Designing a minibinder against the molybdopterin synthase sulfur carrier subunit

This site asks a binder to cover aromatic and aliphatic side chains, spread over strands and their adjoining loops, while accommodating an acidic side chain and exposed backbone groups. The target is the molybdopterin synthase sulfur carrier subunit from Alphaproteobacteria. All structures and outcomes here are computed predictions about the interface, not measurements.

Target sequence: MIRVEVNMHGNLRRFLPDGVGSIQLDLPDGTTVINVIDSLSAEHEVWLASIGDMVVPLSAEVKDGAELNFFPYLEGG

Starting binder sequence: MSERSRKIRAFVRDAVRYYFESKEGFEVTEDELRDQIRDAVFAVFGIESDADKKKYSKVVNEAFDEYVALYLQ

The starting binder uses two helices and the loop between them. Its first helix lies against the target's Leu48 and Val55, its loop meets the target's Tyr73 and Leu74, and its second helix covers the target's Trp47 and Phe71. Both helices reach the target's Asp53. Each candidate carries mutations in the binder and is compared with the parent, the best design up to that point.

Under the Gly25Lys variant, interaction with the target is predicted to be unaffected. Neither glycine nor lysine makes a lasting contact from this loop position, so the added charge appears to have no partner. The starting design remains the parent.

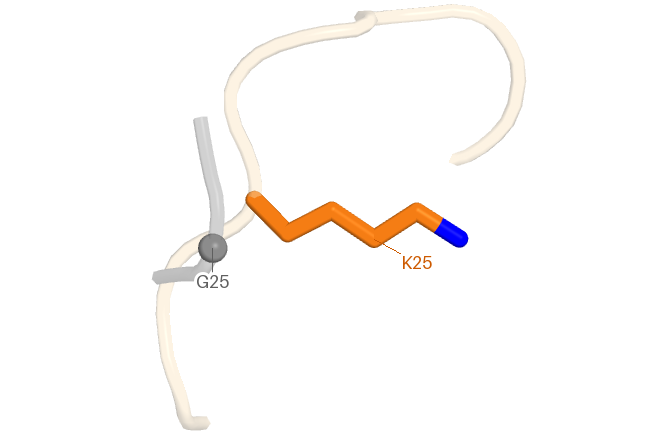
Gly25Lys is shown with the old residue in gray and the new in orange; target residues, blue in close-ups, are too distant to appear here. These views use one predicted model apiece and draw its polar contacts as dashes; some don't hold up in repeat predictions, and the text doesn't count them.

In the Ala40Ile variant, the modelled bond with the target is about as strong as in the parent. On the second helix, alanine touches the target's Phe71, and isoleucine also reaches its Trp47 and Leu48. The binder's Ile37 and Ala43 lose their contacts, however, which may cancel the gain. The mutation is not kept.

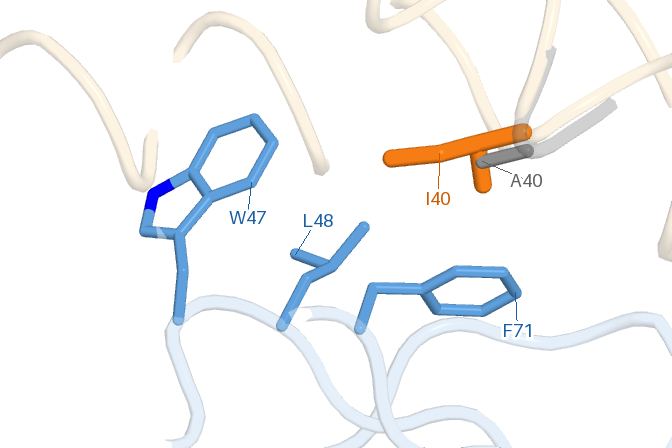
Ala40Ile is shown with the target's Trp47, Leu48 and Phe71.

Against the target, the Ala15Phe+Val28Trp form is predicted to perform far worse than the parent. Position 15 on the first helix still meets the target's Leu48, position 28 in the loop still meets its Leu74, and both new rings reach its Trp47. Meanwhile the binder's Leu33 and Ile37 lose that tryptophan, and its Phe11 loses the target's Leu48. The rings may displace existing packing, though neither can be blamed alone.

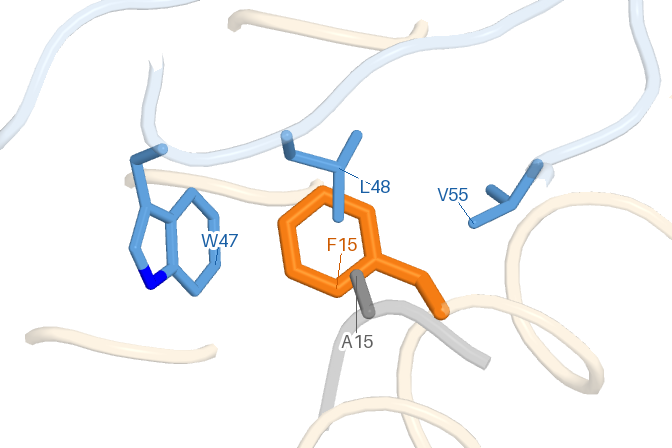
Ala15Phe is shown with the target's Trp47, Leu48 and Val55.

The Ala15Leu+Phe26Trp variant is expected to leave this binder far less able to bind the target. In the parent, Ala15 rests on the target's Leu48, and Phe26 on the target's Tyr73 and Leu74. The candidate cannot be placed reliably on the target, so there are no new contacts to interpret. Crowding is plausible, since both side chains grow.

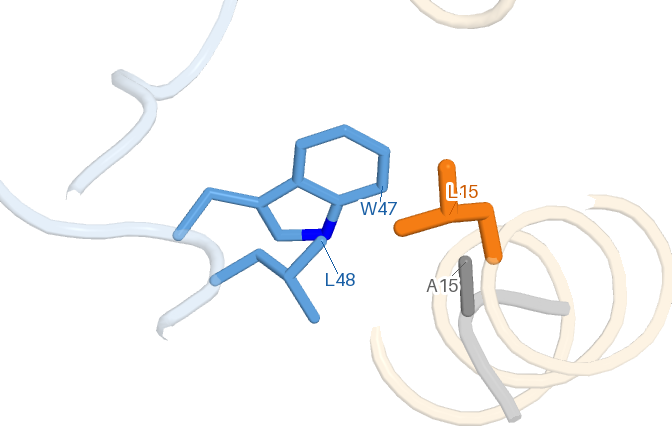
Ala15Leu is shown with the target's Trp47 and Leu48.

Glu24Val+Gln36Leu, when placed in the parent, leaves predicted binding about where it was. The loop glutamate only grazes the target's Tyr73, and valine makes no stable contact. On the second helix, leucine keeps glutamine's packing against the target's Trp47 and Leu74 but cannot make its hydrogen bond to the target's Pro72 backbone. That bond may be worth little, or the more hydrophobic side chain may compensate. Neither mutation is kept.

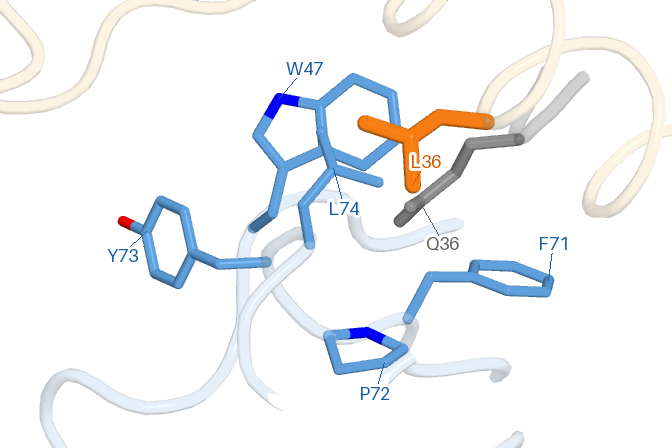
Gln36Leu is shown with the target's Trp47, Phe71, Pro72, Tyr73 and Leu74.

After Ala40Trp, the binder is predicted to bind more loosely. Where alanine touches only the target's Phe71, the indole also reaches its Trp47, Leu48 and Leu74. Yet the binder's Ala15 loses the target's Leu48, and the binder's Gln36 loses both its hydrogen bond and its contact with the target's Trp47. So large a ring seems to gain contact at its neighbours' expense.

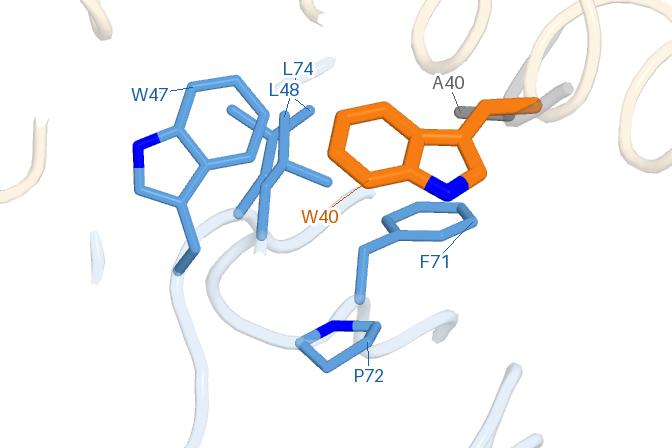
Ala40Trp is shown with the target's Trp47, Leu48, Phe71, Pro72 and Leu74.

Under the Phe45Leu variant, interaction with the target is expected to be unaffected. Either side chain lies against the target's Asp53 from the second helix, and the binder's Lys7 now packs there too. An aromatic ring appears unnecessary at this position. The parent stays as it is.

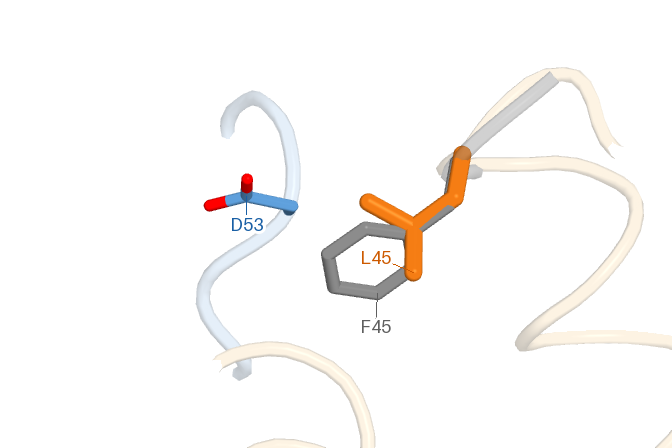
Phe45Leu is shown with the target's Asp53.

In the Phe26His+Ala40Leu variant, the computed bond with the target is weaker than in the parent. Histidine keeps the target's Tyr73 but loses its Leu74, which the binder's Tyr19 now touches. Leucine adds the target's Trp47 to the existing Phe71 contact, while the binder's Ala15, Leu33 and Gln36 all lose packing. A more polar loop residue, crowding from position 40, or both could be responsible.

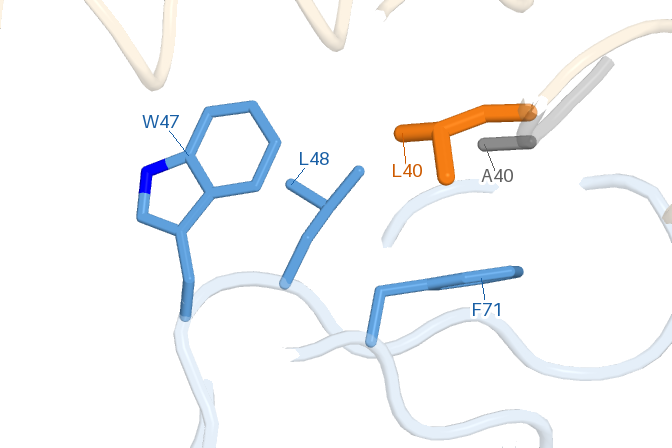
Ala40Leu is shown with the target's Trp47, Leu48 and Phe71.

Against the target, the Lys7Glu+Phe45Trp form is predicted to perform far worse than the parent. Lys7, on the binder's first helix, forms a salt bridge with the target's Asp53, and glutamate instead puts a negative charge beside that carboxylate. Tryptophan at position 45 touches the same aspartate, as phenylalanine does. Charge repulsion is the likelier cause, although the pairing does not isolate it.

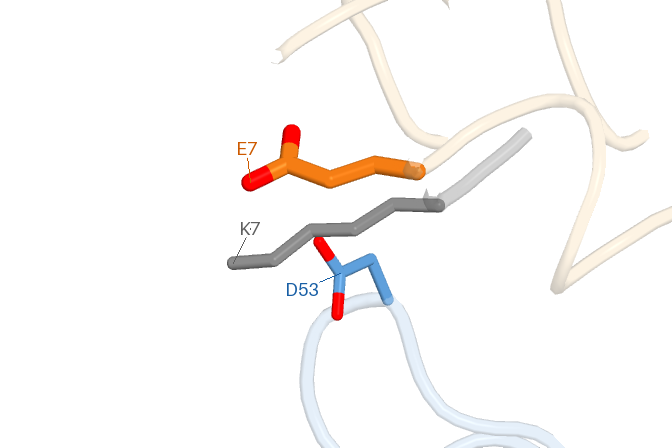
Lys7Glu is shown with the target's Asp53.

The Leu33Ala+Val44Ala variant is expected to leave this binder about as able to bind the target. On the second helix, position 33 gives up the target's Trp47. Position 44 trades packing against the target's Asp53, Asn69 and Phe71 for glancing contact with its Ser50, Gly52 and Asp53. Both original side chains appear to contribute less than their contacts suggest. The alanines are not carried forward.

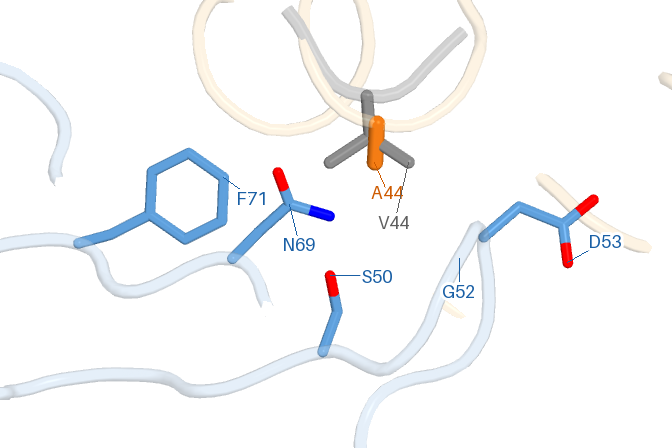
Val44Ala is shown with the target's Ser50, Gly52, Asp53, Asn69 and Phe71.

Glu32Arg, when placed in the parent, leaves modelled binding about where it was. This second-helix glutamate hydrogen bonds to the backbone of the target's Gly77, whereas arginine only brushes the target's Leu74 and Glu75. A bond to the chain's end, which is probably mobile, may be cheap to lose. The parent is unchanged.

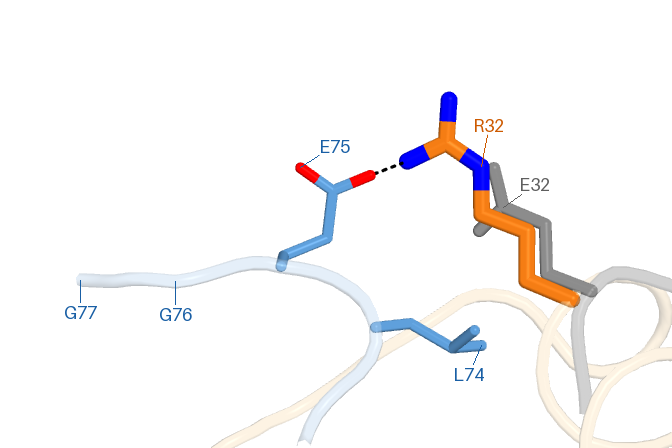
Glu32Arg is shown with the target's Leu74, Glu75, Gly76 and Gly77.

After Phe11Trp+Phe45Ala, the binder is predicted to bind far more loosely. The parent's Phe11 covers the target's Leu48 and Val55 from the first helix, and the parent's Phe45 lies against the target's Asp53. No dependable arrangement of the complex emerges for this candidate, so contacts cannot explain the loss or assign it to either mutation.

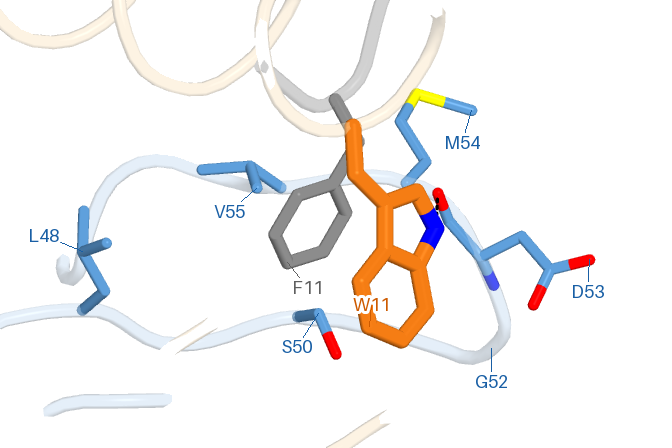
Phe11Trp is shown with the target's Leu48, Ser50, Gly52, Asp53, Met54 and Val55.

Under the Phe26Met+Gln36Tyr variant, interaction with the target is predicted to be favoured. Methionine keeps the target's Tyr73 and Leu74 and adds its Trp47. Tyrosine retains glutamine's contacts, adds packing against the target's Leu48, Phe71 and Pro72, and hydrogen bonds to the backbone of both Phe71 and Pro72. The binder's Tyr18 also gains packing and a backbone hydrogen bond at the target's Trp47. A ring tipped with a hydroxyl plausibly suits a hydrophobic patch edged by exposed backbone, though the gain belongs to the pair. This candidate becomes the parent.

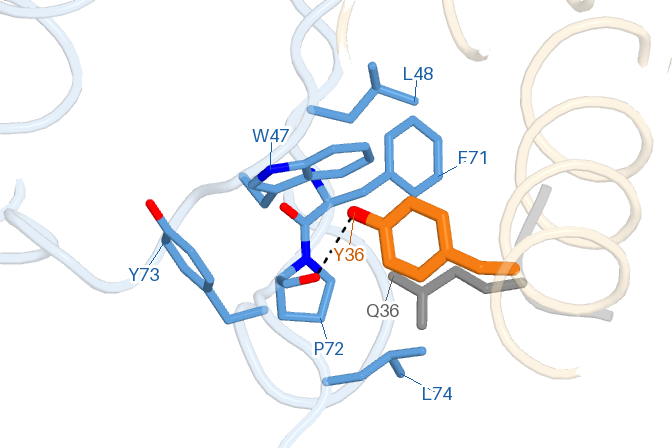
Gln36Tyr is shown with the target's Trp47, Leu48, Phe71, Pro72, Tyr73 and Leu74.

In the Tyr36Val variant, the modelled bond with the target is far weaker than in the parent. Valine still touches the target's Trp47 and Leu74 but loses its Leu48, Phe71 and Pro72, hydrogen bonds included. At the target's Trp47, the binder also loses the hydrogen bond from Tyr18 and packing from Tyr19. With the binder's Met26 unchanged, this isolates the importance of Tyr36, probably through both its reach and its hydroxyl.

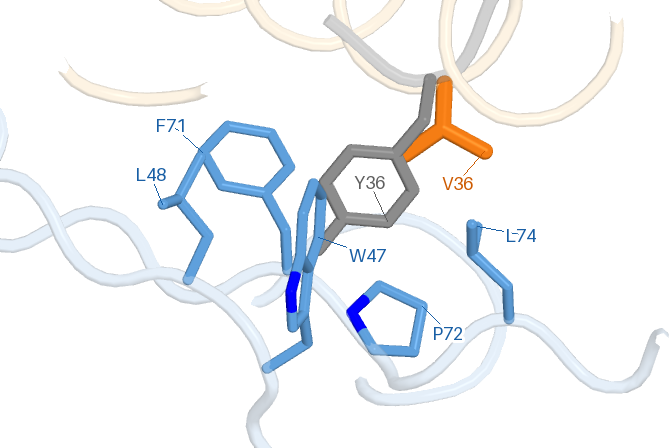
Tyr36Val is shown with the target's Trp47, Leu48, Phe71, Pro72 and Leu74.

Against the target, the Val28Ile+Leu33Phe form is predicted to perform on a par with the parent. Position 28 still rests on the target's Leu74, and position 33 on its Trp47. The larger side chains find no new partners, which may be why nothing is gained. Neither is kept.

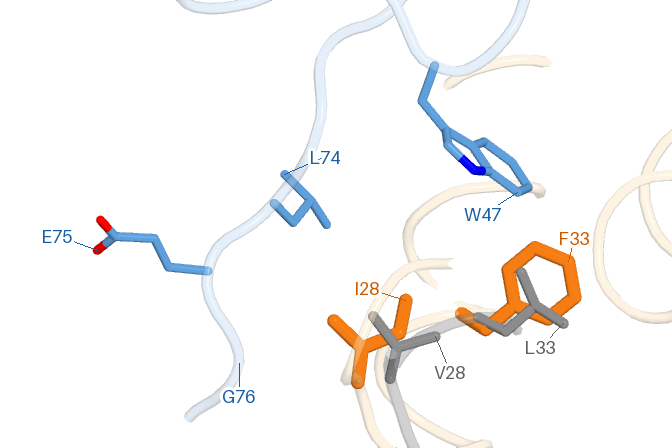
Val28Ile+Leu33Phe is shown with the target's Trp47, Leu74, Glu75 and Gly76.

The Phe11Leu+Phe45Tyr variant is expected to leave this binder less able to bind the target. The parent's Phe11 lies against the target's Leu48, Asp53 and Val55, whereas leucine only skims the latter two. Tyrosine gains a hydrogen bond to the target's Asp53, but the binder's Lys7 loses its salt bridge there, and the binder's Ala15 and Val44 lose some packing. Thinner cover and the lost charge pair may outweigh the new bond and some added packing by the binder's Tyr18.

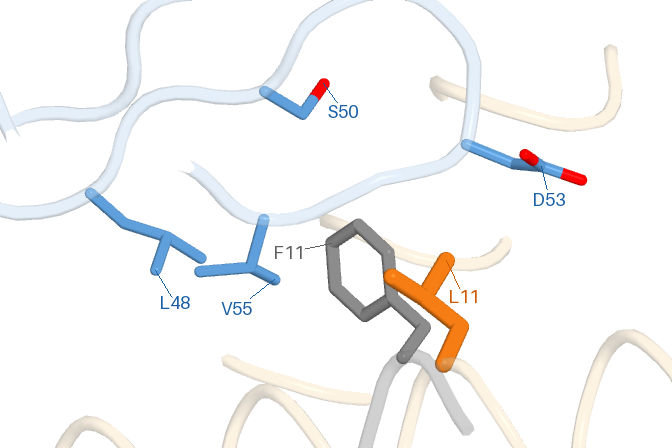
Phe11Leu is shown with the target's Leu48, Ser50, Asp53 and Val55.

Met26Phe+Tyr36Glu, when placed in the parent, causes a large unfavourable shift in predicted binding. Phenylalanine keeps the target's Trp47 and Tyr73 but loses its Leu74. Glutamate touches only the target's Trp47 and Leu74, and the binder's Tyr18 and Tyr19 lose their hold on that tryptophan. A carboxylate cannot donate hydrogen bonds to backbone carbonyls and is costly to bury, so position 36 is the likelier cause, in keeping with Tyr36Val.

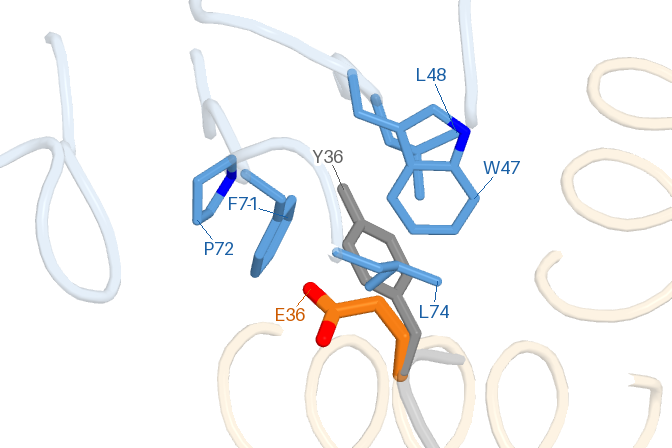
Tyr36Glu is shown with the target's Trp47, Leu48, Phe71, Pro72 and Leu74.

After Ala15Val, the binder is predicted to bind tighter. Valine keeps the target's Leu48 and also reaches its Trp47. The binder's Tyr18 gains contact with that leucine as the binder's Phe11 loses it, and the binder's Ala43 picks up the target's His9. A small branched side chain seems to fill space that leucine or phenylalanine may overfill, although those appear only alongside other mutations and in an earlier parent. This candidate becomes the parent.

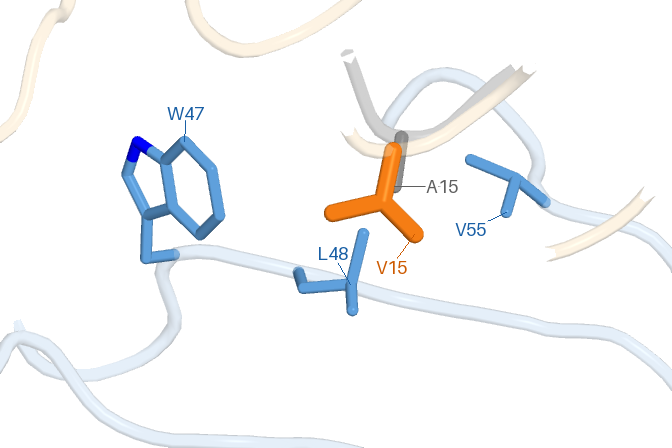
Ala15Val is shown with the target's Trp47, Leu48 and Val55.

Under the Tyr18Leu variant, interaction with the target is expected to be unaffected. Leucine preserves this first-helix position's packing against the target's Trp47 and Leu48 but loses the backbone hydrogen bond. The binder's Tyr36 also loses its bond to the target's Phe71, and the binder's Ala43 leaves the target's His9. Hydrophobic cover may matter more than the hydroxyl at position 18. The parent keeps its tyrosine.

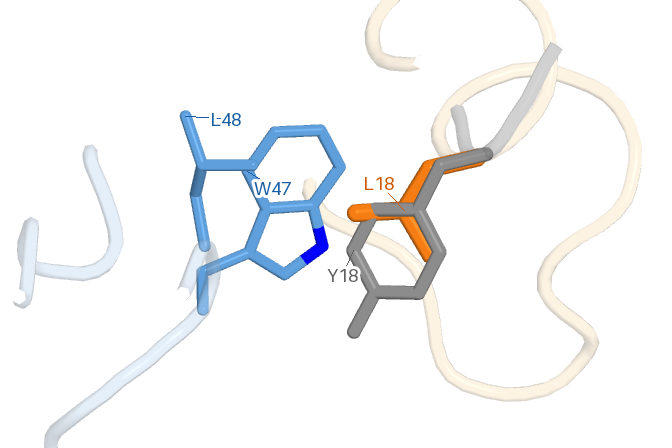
Tyr18Leu is shown with the target's Trp47 and Leu48.

The best design overall carries Ala15Val+Phe26Met+Gln36Tyr. It is predicted to bind far better than the starting design, and its interface is modelled with confidence.

Final binder sequence: MSERSRKIRAFVRDVVRYYFESKEGMEVTEDELRDYIRDAVFAVFGIESDADKKKYSKVVNEAFDEYVALYLQ

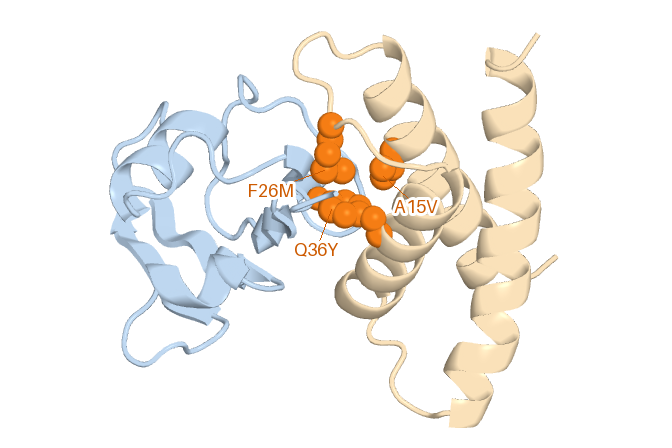
The final complex is shown with the target in pale blue, the binder in pale orange and the side chains that differ from the start as orange spheres.

The predictions favour a binder that closely covers the target's Trp47, Leu48, Phe71 and Leu74. The clearest preference is for tyrosine at binder position 36, which spans this patch and hydrogen bonds to the backbone of the target's Phe71 and Pro72. Valine is favoured over alanine at position 15. Methionine at position 26 fits against the target's Trp47, Tyr73 and Leu74, though its separate contribution is unknown. Paired mutations also suggest keeping a positive charge at binder position 7, opposite the target's Asp53, and phenylalanine at position 11, over the target's Val55.

The predictions disfavour valine in place of the binder's Tyr36, and tryptophan at position 40. On the less certain evidence of paired mutations, they also disfavour acidic residues at positions 7 and 36 and large side chains at position 15. Binder positions 18, 24, 25, 32, 33, 44 and 45 each tolerate at least one substitution with little predicted effect. Added bulk appears to help only where it fits without dislodging much of the packing around it.